Shaping a nanobody against a Chitinophagaceae acetyltransferase

A phenylalanine sits on a helix of this target, an acetyltransferase from Chitinophagaceae, offering its ring to a binder. Around it lie a tryptophan, a methionine, a valine and several polar side chains.

The target sequence is MMIVPAIPADYKEITDVWQASVKATHHFLPADFTAQWRDQVETVFLPMVQLYCAKDEAGNIVGFVGVAEQKIEMLFLDPDSRGKGIGKQLTEFAIQTLQANAVDVNEQNEQAVGFYLKMGFKQVGRSEKDAQGNDYPILHLSL

The starting binder, a nanobody, is DVQLQASGGGSVQAGGSLRLSCVASQNTRLLLYAGWYRQVPGSQRERVALIMGSSITYAGSVEGRFTISRDNAKNSIYLQMNNLKPEDSAVYYCRAGPFREYWGQGTQVTVSS

Co-folded model of the target and the binder:
């Protein structure tokens, strides 16, 4: 497993990983949520972060992390690659190499909340709506 | 550091038009997520229009009257405001970025009946 910078040619595969991950971990969202947002993830959000992907030995993208302004804005894993320490490795890379010290997480994504708390993040705030104004509460976590 | 400069406000009679401009100092990719907000004293800012990639949304109160546009070559977004009403009077702010919020200085719009 190697962590490498993403290039625009990777964005479609990275978005596939995002979609699969969200479907497996965000059951509180509408069934068509990922279909509605896929285009914006690929064409708006991915270009705006320092984007790194974890690749397996075959060169497949099995996870990725995106950092902007010292905050982890995106961290997603292929569902079949969970439990292999990839999320921890990507988070440590974001902290150590990309200087990340904060993350926002959907309050209803209990697994992600638990993961970041275990990694040493602490809740420092809460917003009732996400950055797009949707009614999905966000916890603000910081090291 | 990115700076946004909003301009184009002024006074106009009801039924009139104004065009607001917002110029970013650098990094045109921020304008992939950009919009206009407005605020009257004592109220929170409300979203008026938002561009997100190729998607555009409007507040219901301005739909059909206001048009947001982006010119990547000029590193700018615009708000064309037609058929203005007194209730459109506010300070208008531009915003860029889906993650960190970059805000312009306000520009006053005053619509008299």
């Amino acid at each position: 497993m190697m962590i490498v910078p993403a290039i625009p040619a990777d964005y479609k595969e990275i978005t596939d990983v995002w979609q699969a991950s969200v479907k497996a971990t965000h059951h509180f969202l509408p069934a068509d949520f990922t279909a509605q947002w896929r285009d914006q993830v690929e064409t708006v959000f991915l270009p705006m972060v320092q984007l790194y992907c974890a690749k397996d030995e075959a060169g497949n993208i099995v996870g990725f992390v995106g950092v902007a302004e010292q905050k982890i804005e995106m961290l997603f894993l292929d569902p079949d690659s969970r439990g292999k320490g990839i999320g921890k490795q990507l988070t440590e890379f974001a902290i150590q190499t990309l200087q990340a010290n904060a993350v926002d997480v959907n309050e209803q994504n209990e697994q992600a909340v638990g993961f970041y708390l275990k990694m040493g993040f602490k809740q420092v705030g809460r917003s009732e709506k996400d950055a797009q104004g949707n009614d999905y509460p966000i916890l603000h976590l910081s090291l | 550091d990115v700076q946004l400069q909003a301009s184009g406000g002024g006074s106009v009679q009801a039924g009139g038009s104004l065009r607001l401009s917002c110029v970013a100092s650098q990094n045109t990719r921020l304008l992939l997520y950009a919009g206009w907000y407005r605020q009257v004293p004592g109220s929170q800012r409300e979203r008026v229009a938002l561009i997100m990639g190729s998607s555009i949304t409007y507040a219901g109160s301005v739909e059909g009257r206001f048009t947001i546009s982006r010119d990547n070559a000029k590193n700018s977004i615009y708000l064309q405001m037609n058929n203005l009403k007194p209730e459109d009077s506010a300070v208008y702010y531009c915003r860029a970025g889906p993650f960190r919020e970059y805000w312009g200085q306000g520009t006053q719009v005053t619509v008299s009946s």

All structures and binding effects here come from calculation, and none from experiment. Residues are numbered sequentially along each chain, without an antibody numbering scheme.

Initially, the binder's CDR3 loop rests P98 and F99 against that phenylalanine, target F45, while binder R100 and Y102 engage target E69. CDR1 reaches target P47 and M48, and CDR2 meets target W37 and Q40. Each mutant is built from and compared with the reference, the most favored design up to that point.

Were the binder to take on F99M, the predicted result would be a large loss of binding. The original ring lies against target F45, V49 and E73, whereas the mutant has no reliable placement. Methionine is hydrophobic too, so the ring's flat, rigid shape may be what matters.

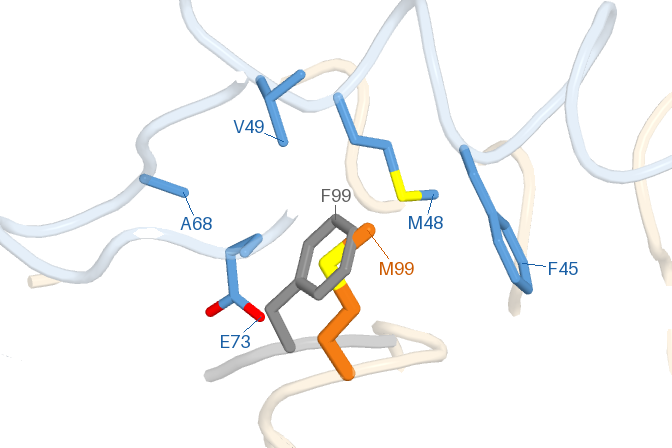
F99M near target F45, V49 and E73, with the old side chain gray, the new one orange and target residues blue. Only one of the repeated predictions is pictured each time, with dashes for its possible hydrogen bonds; the description keeps to bonds found in a majority of the models.

Per the model, L32P probably lowers affinity sharply. The CDR1 leucine touches target M48, and with proline the complex becomes uncertain. Proline shortens the side chain and constrains the backbone, and either could unsettle the loop.

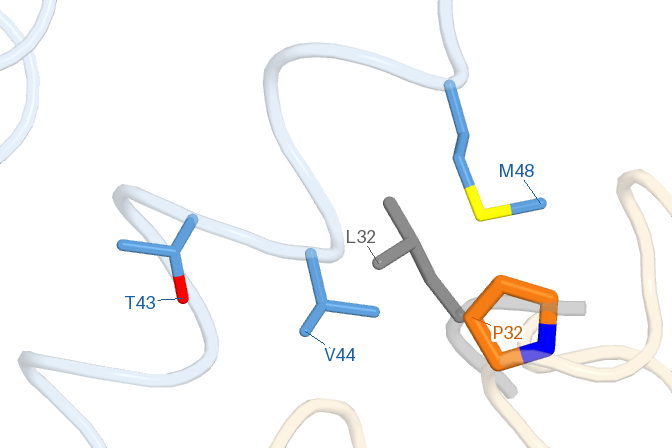
L32P near target T43, V44 and M48.

Under F99K, predicted binding is much worse. The ring's contacts give way to no dependable arrangement. Although lysine might seem a partner for target E73, its charge probably suits the neighboring F45 and V49 poorly.

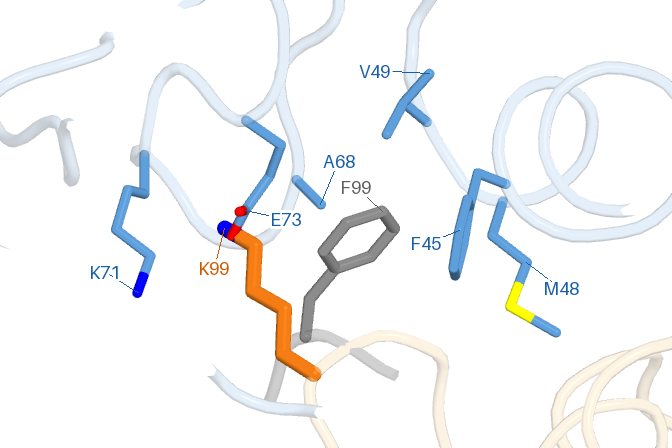
F99K overlaid on the reference pose, near target F45, V49 and E73.

S55I with R100K, compared with the reference, is predicted to enhance affinity. In CDR2, a serine that only grazes target Q40 becomes an isoleucine lying against both W37 and Q40, a plausible hydrophobic fit. Lysine stays against target E69, without arginine's salt bridge. Binder S54 gains a hydrogen bond to target Q40 and binder F99 reaches target A68, while binder R29, L32 and M52 each give up a contact. Neither replacement can be credited alone, and both enter the reference.

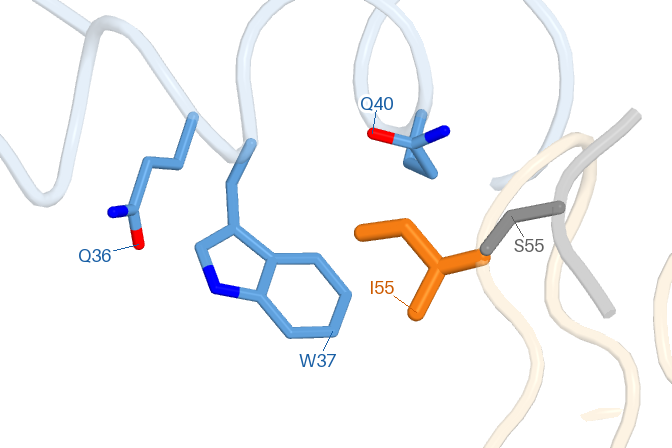
S55I beside target Q36, W37 and Q40.

Introducing S54M would bring a large predicted loss of binding. The serine hydrogen-bonds to target Q40, and the mutant cannot be placed with confidence. Methionine lacks the hydroxyl and may be too bulky here.

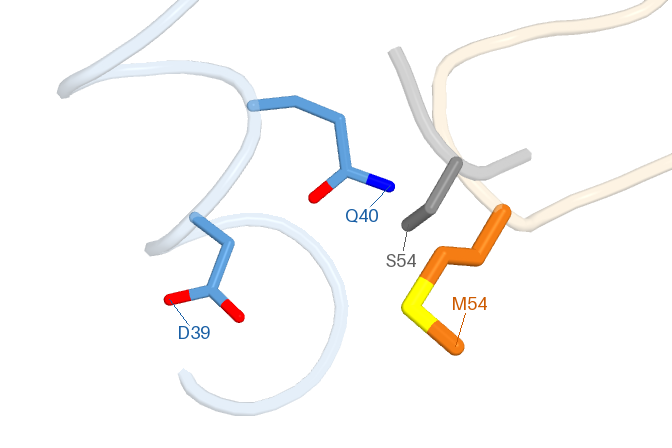
S54M near target D39 and Q40.

The model suggests that P98T with F99E greatly lowers affinity. Both original residues cover target F45 and M48, and no clear binding geometry survives their replacement. Glutamate near target E73 could be repelled, and threonine could loosen CDR3, but their shares cannot be separated.

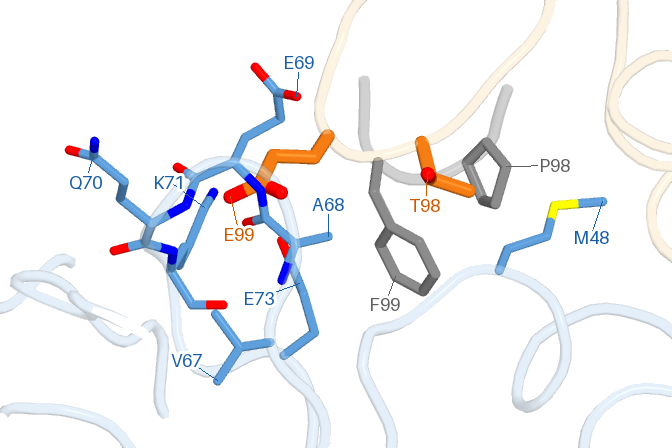
P98T and F99E overlaid on the reference pose, near target M48, E69 and E73.

With M52S, computed binding is worse. Methionine leans on target W37, while serine hydrogen-bonds to target Q40 instead. Binder S54 loses its own bond to Q40, binder I55 leaves W37, and binder L32 shifts from target V44 to M48. The new bond apparently does not repay the lost hydrophobic cover.

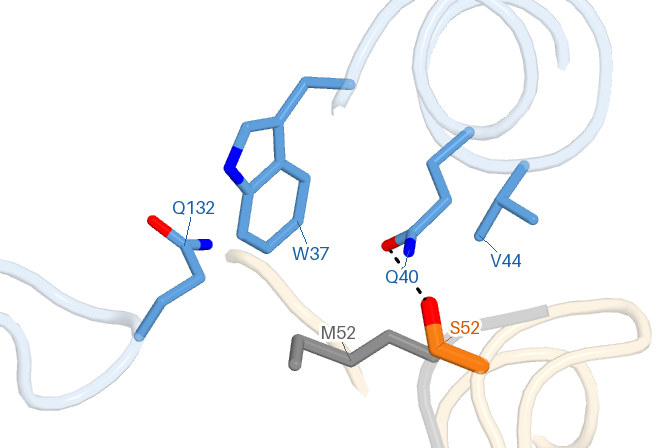
M52S among target W37, Q40, V44 and Q132.

F99Y is predicted to enhance affinity over the reference. Tyrosine keeps the ring's contacts with target F45, M48, V49, A68 and E73 and adds a hydrogen bond to the backbone of F45. Binder L32 also regains target M48. The hydroxyl seems to add a polar anchor while preserving the aromatic fit, and Y99 joins the reference.

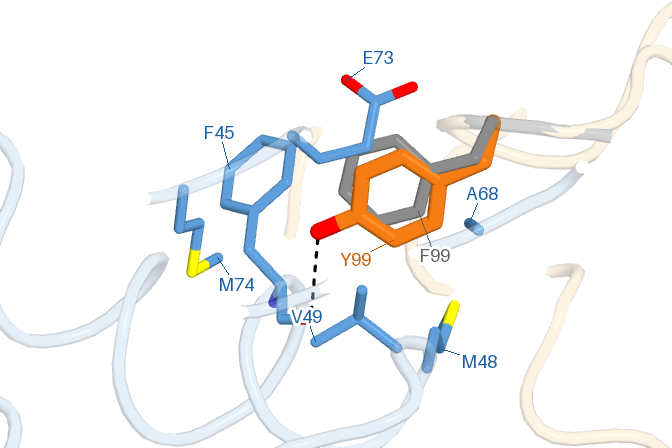
F99Y among target F45, M48, V49, A68 and E73.

Were the binder to adopt K100G, the modelled result would be a severe loss of binding. Lysine lies against target E69, and with glycine the binder finds no convincing position. Arginine and lysine both offer length and positive charge beside this acid, while glycine offers neither and may make CDR3 too flexible.

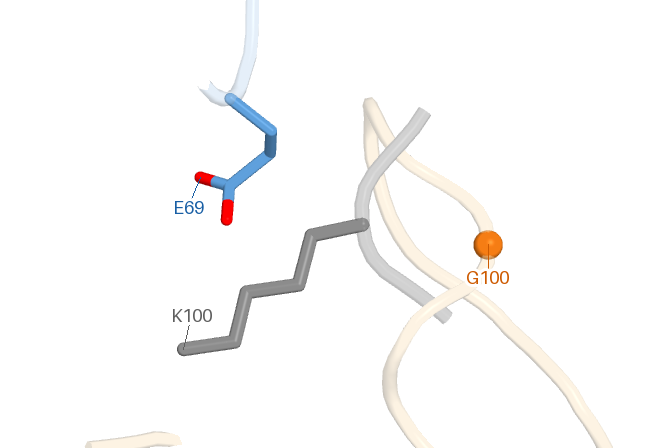
K100G overlaid on the reference pose, near target E69.

According to the model, I55R with K100G probably cuts affinity steeply. The original side chains meet target W37, Q40 and E69, but the mutant's placement is unresolved. Since K100G alone does comparable damage, this says little about arginine at position 55.

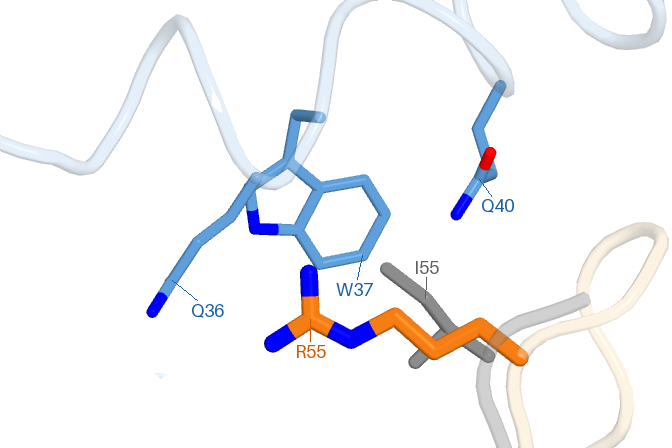
I55R overlaid on the reference pose, near target Q36, W37 and Q40.

Under L32F with Y99F, binding is expected to be much worse. Leucine sits against target V44 and M48, whereas the larger phenylalanine only brushes V44. At binder position 99, the ring contacts remain but the backbone hydrogen bond goes. New contacts from binder L30 to target M48 and binder Y33 to target Q132 do not compensate. Both replacements may contribute.

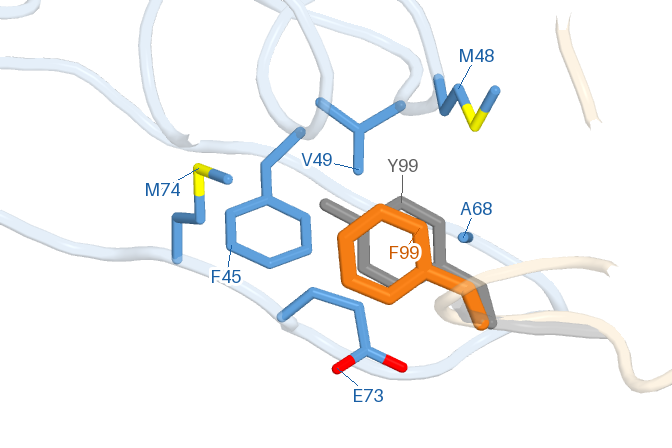
Y99F among target F45, M48, V49, A68 and E73.

Y33I, set against the reference, is predicted to reduce affinity greatly. This CDR1 tyrosine rests on target F45, and the isoleucine mutant yields no trustworthy complex. A shorter, branched side chain probably cannot reproduce the contact between two rings.

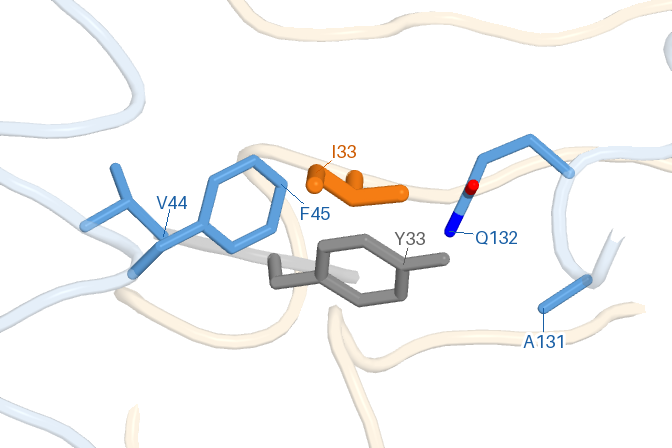
Y33I near target V44, F45 and Q132.

Taking on I55L with E101D would cause a large predicted loss of binding. Isoleucine contacts target W37 and Q40, binder E101 has no stable partner on the target, and the mutant's position is uncertain. The contacts do not explain why two such conservative replacements cost so much.

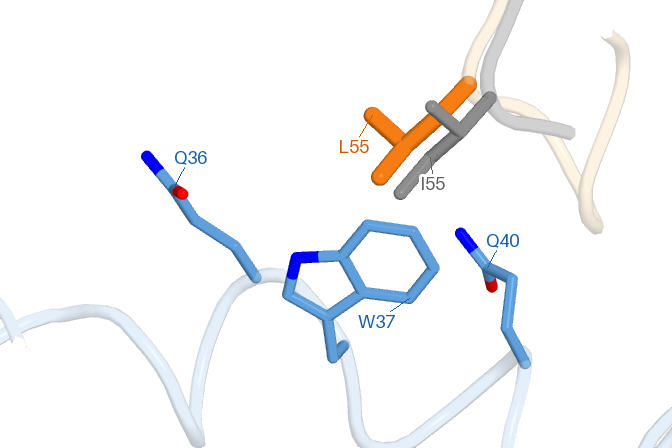
I55L overlaid on the reference pose, near target Q36, W37 and Q40.

Per the model, M52I probably boosts affinity. Methionine touches target W37 and Q132, while isoleucine fits against W37, Q40 and F45. Target Q132 now gains a hydrogen bond from binder Y33 and a contact from binder L50. A compact, branched hydrophobic group seems to suit the space between the target's two aromatic residues, and the reference takes up I52.

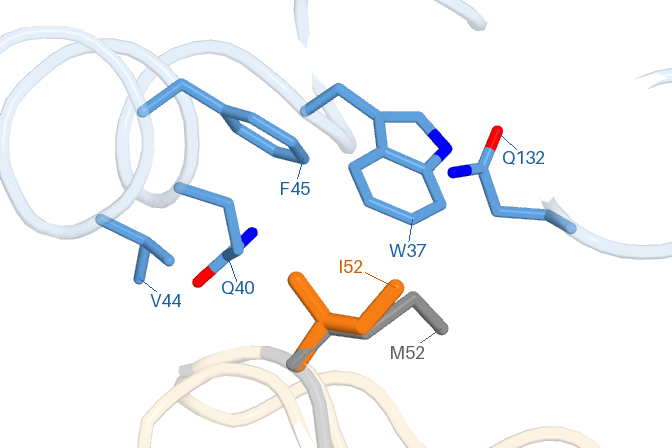
M52I among target W37, Q40, F45 and Q132.

With I52Y, modelled binding is far worse. Isoleucine's fit against target W37, Q40 and F45 gives way to an ill-defined complex. Tyrosine is probably too large here, just as serine seems too small and polar.

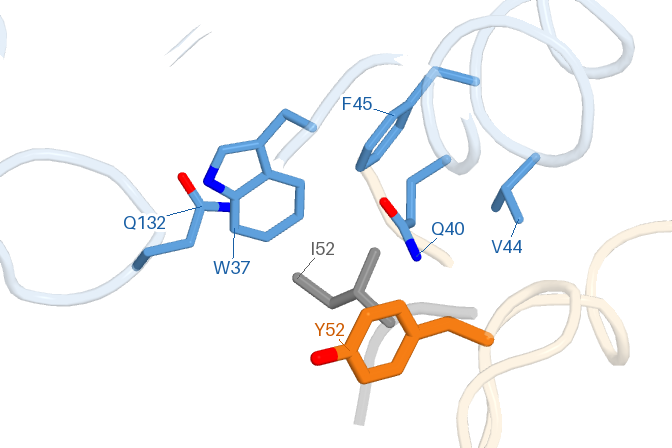
I52Y among target W37, Q40, F45 and Q132.

L30G, relative to the reference, is predicted to reduce affinity. The CDR1 leucine only skims target M48, and glycine makes no lasting contact. Binder Y99 also stops resting against target F45, so the leucine may help indirectly, by steadying the loops.

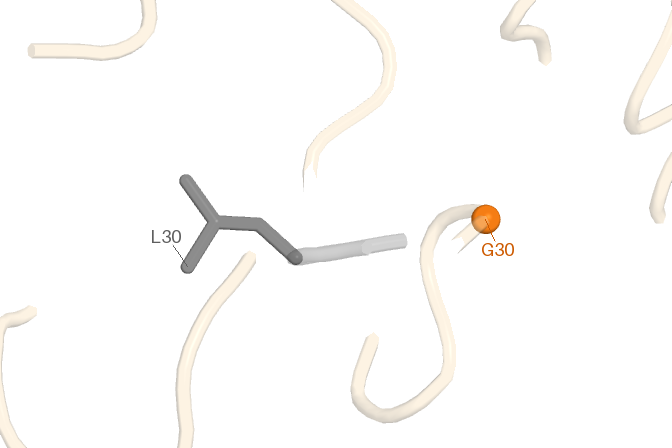
L30G, with the earlier binder overlaid on the new pose and no target residue close enough to draw.

Were the binder to take on R29N with L30W, the predicted result would be weaker binding. Arginine hydrogen-bonds to the backbone of target T43 and lies against P47, while the shorter asparagine only grazes M48. Tryptophan loses leucine's light touch on M48, and binder Y99 again loses its close fit against target F45. Either replacement could be responsible.

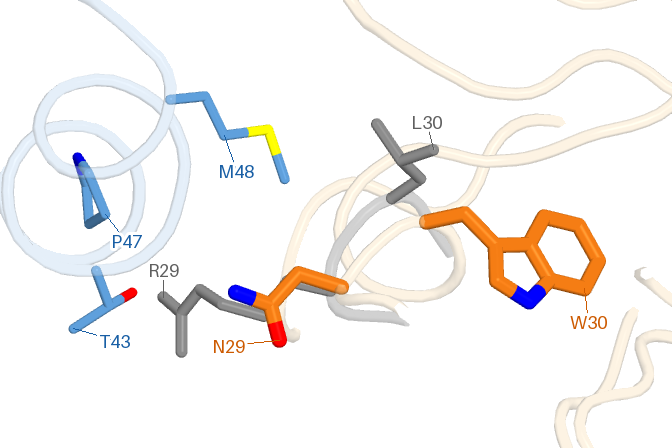
R29N and L30W near target T43, P47 and M48.

The best design overall carries M52I, S55I, F99Y and R100K. It has a confidently modelled interface and is predicted to bind far better than the starting nanobody.

Its sequence is DVQLQASGGGSVQAGGSLRLSCVASQNTRLLLYAGWYRQVPGSQRERVALIIGSIITYAGSVEGRFTISRDNAKNSIYLQMNNLKPEDSAVYYCRAGPYKEYWGQGTQVTVSS

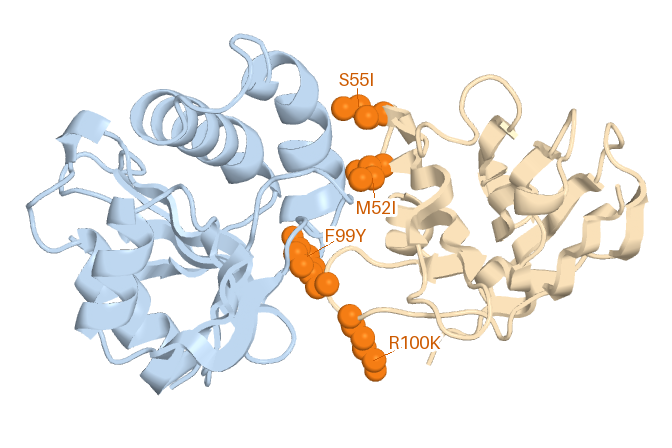
The final complex, with the target pale blue, the binder pale orange and side chains that differ from the start as orange spheres.

The predictions favor a binder that surrounds target F45 with Y33, I52, P98 and Y99. Binder position 99 does best with an aromatic ring whose hydroxyl can reach the target backbone, and position 33 prefers tyrosine to isoleucine. Beside target W37, the favored arrangement is isoleucine at binder positions 52 and 55, although the latter arrived in a pair. Binder L32 covers target V44 and M48, and binder L30 is worth keeping despite its slight contact.

Around this core, the predictions favor a small hydrogen-bonding residue at binder position 54 for target Q40, and a long, positive one at 100 for target E69. Binder R29 adds a bond to the backbone of target T43, while binder Y33 and framework R47 bond to target Q132. They disfavor flexible or charged side chains at binder position 99, proline at 32, serine or tyrosine at 52, methionine at 54, and glycine at 30 or 100.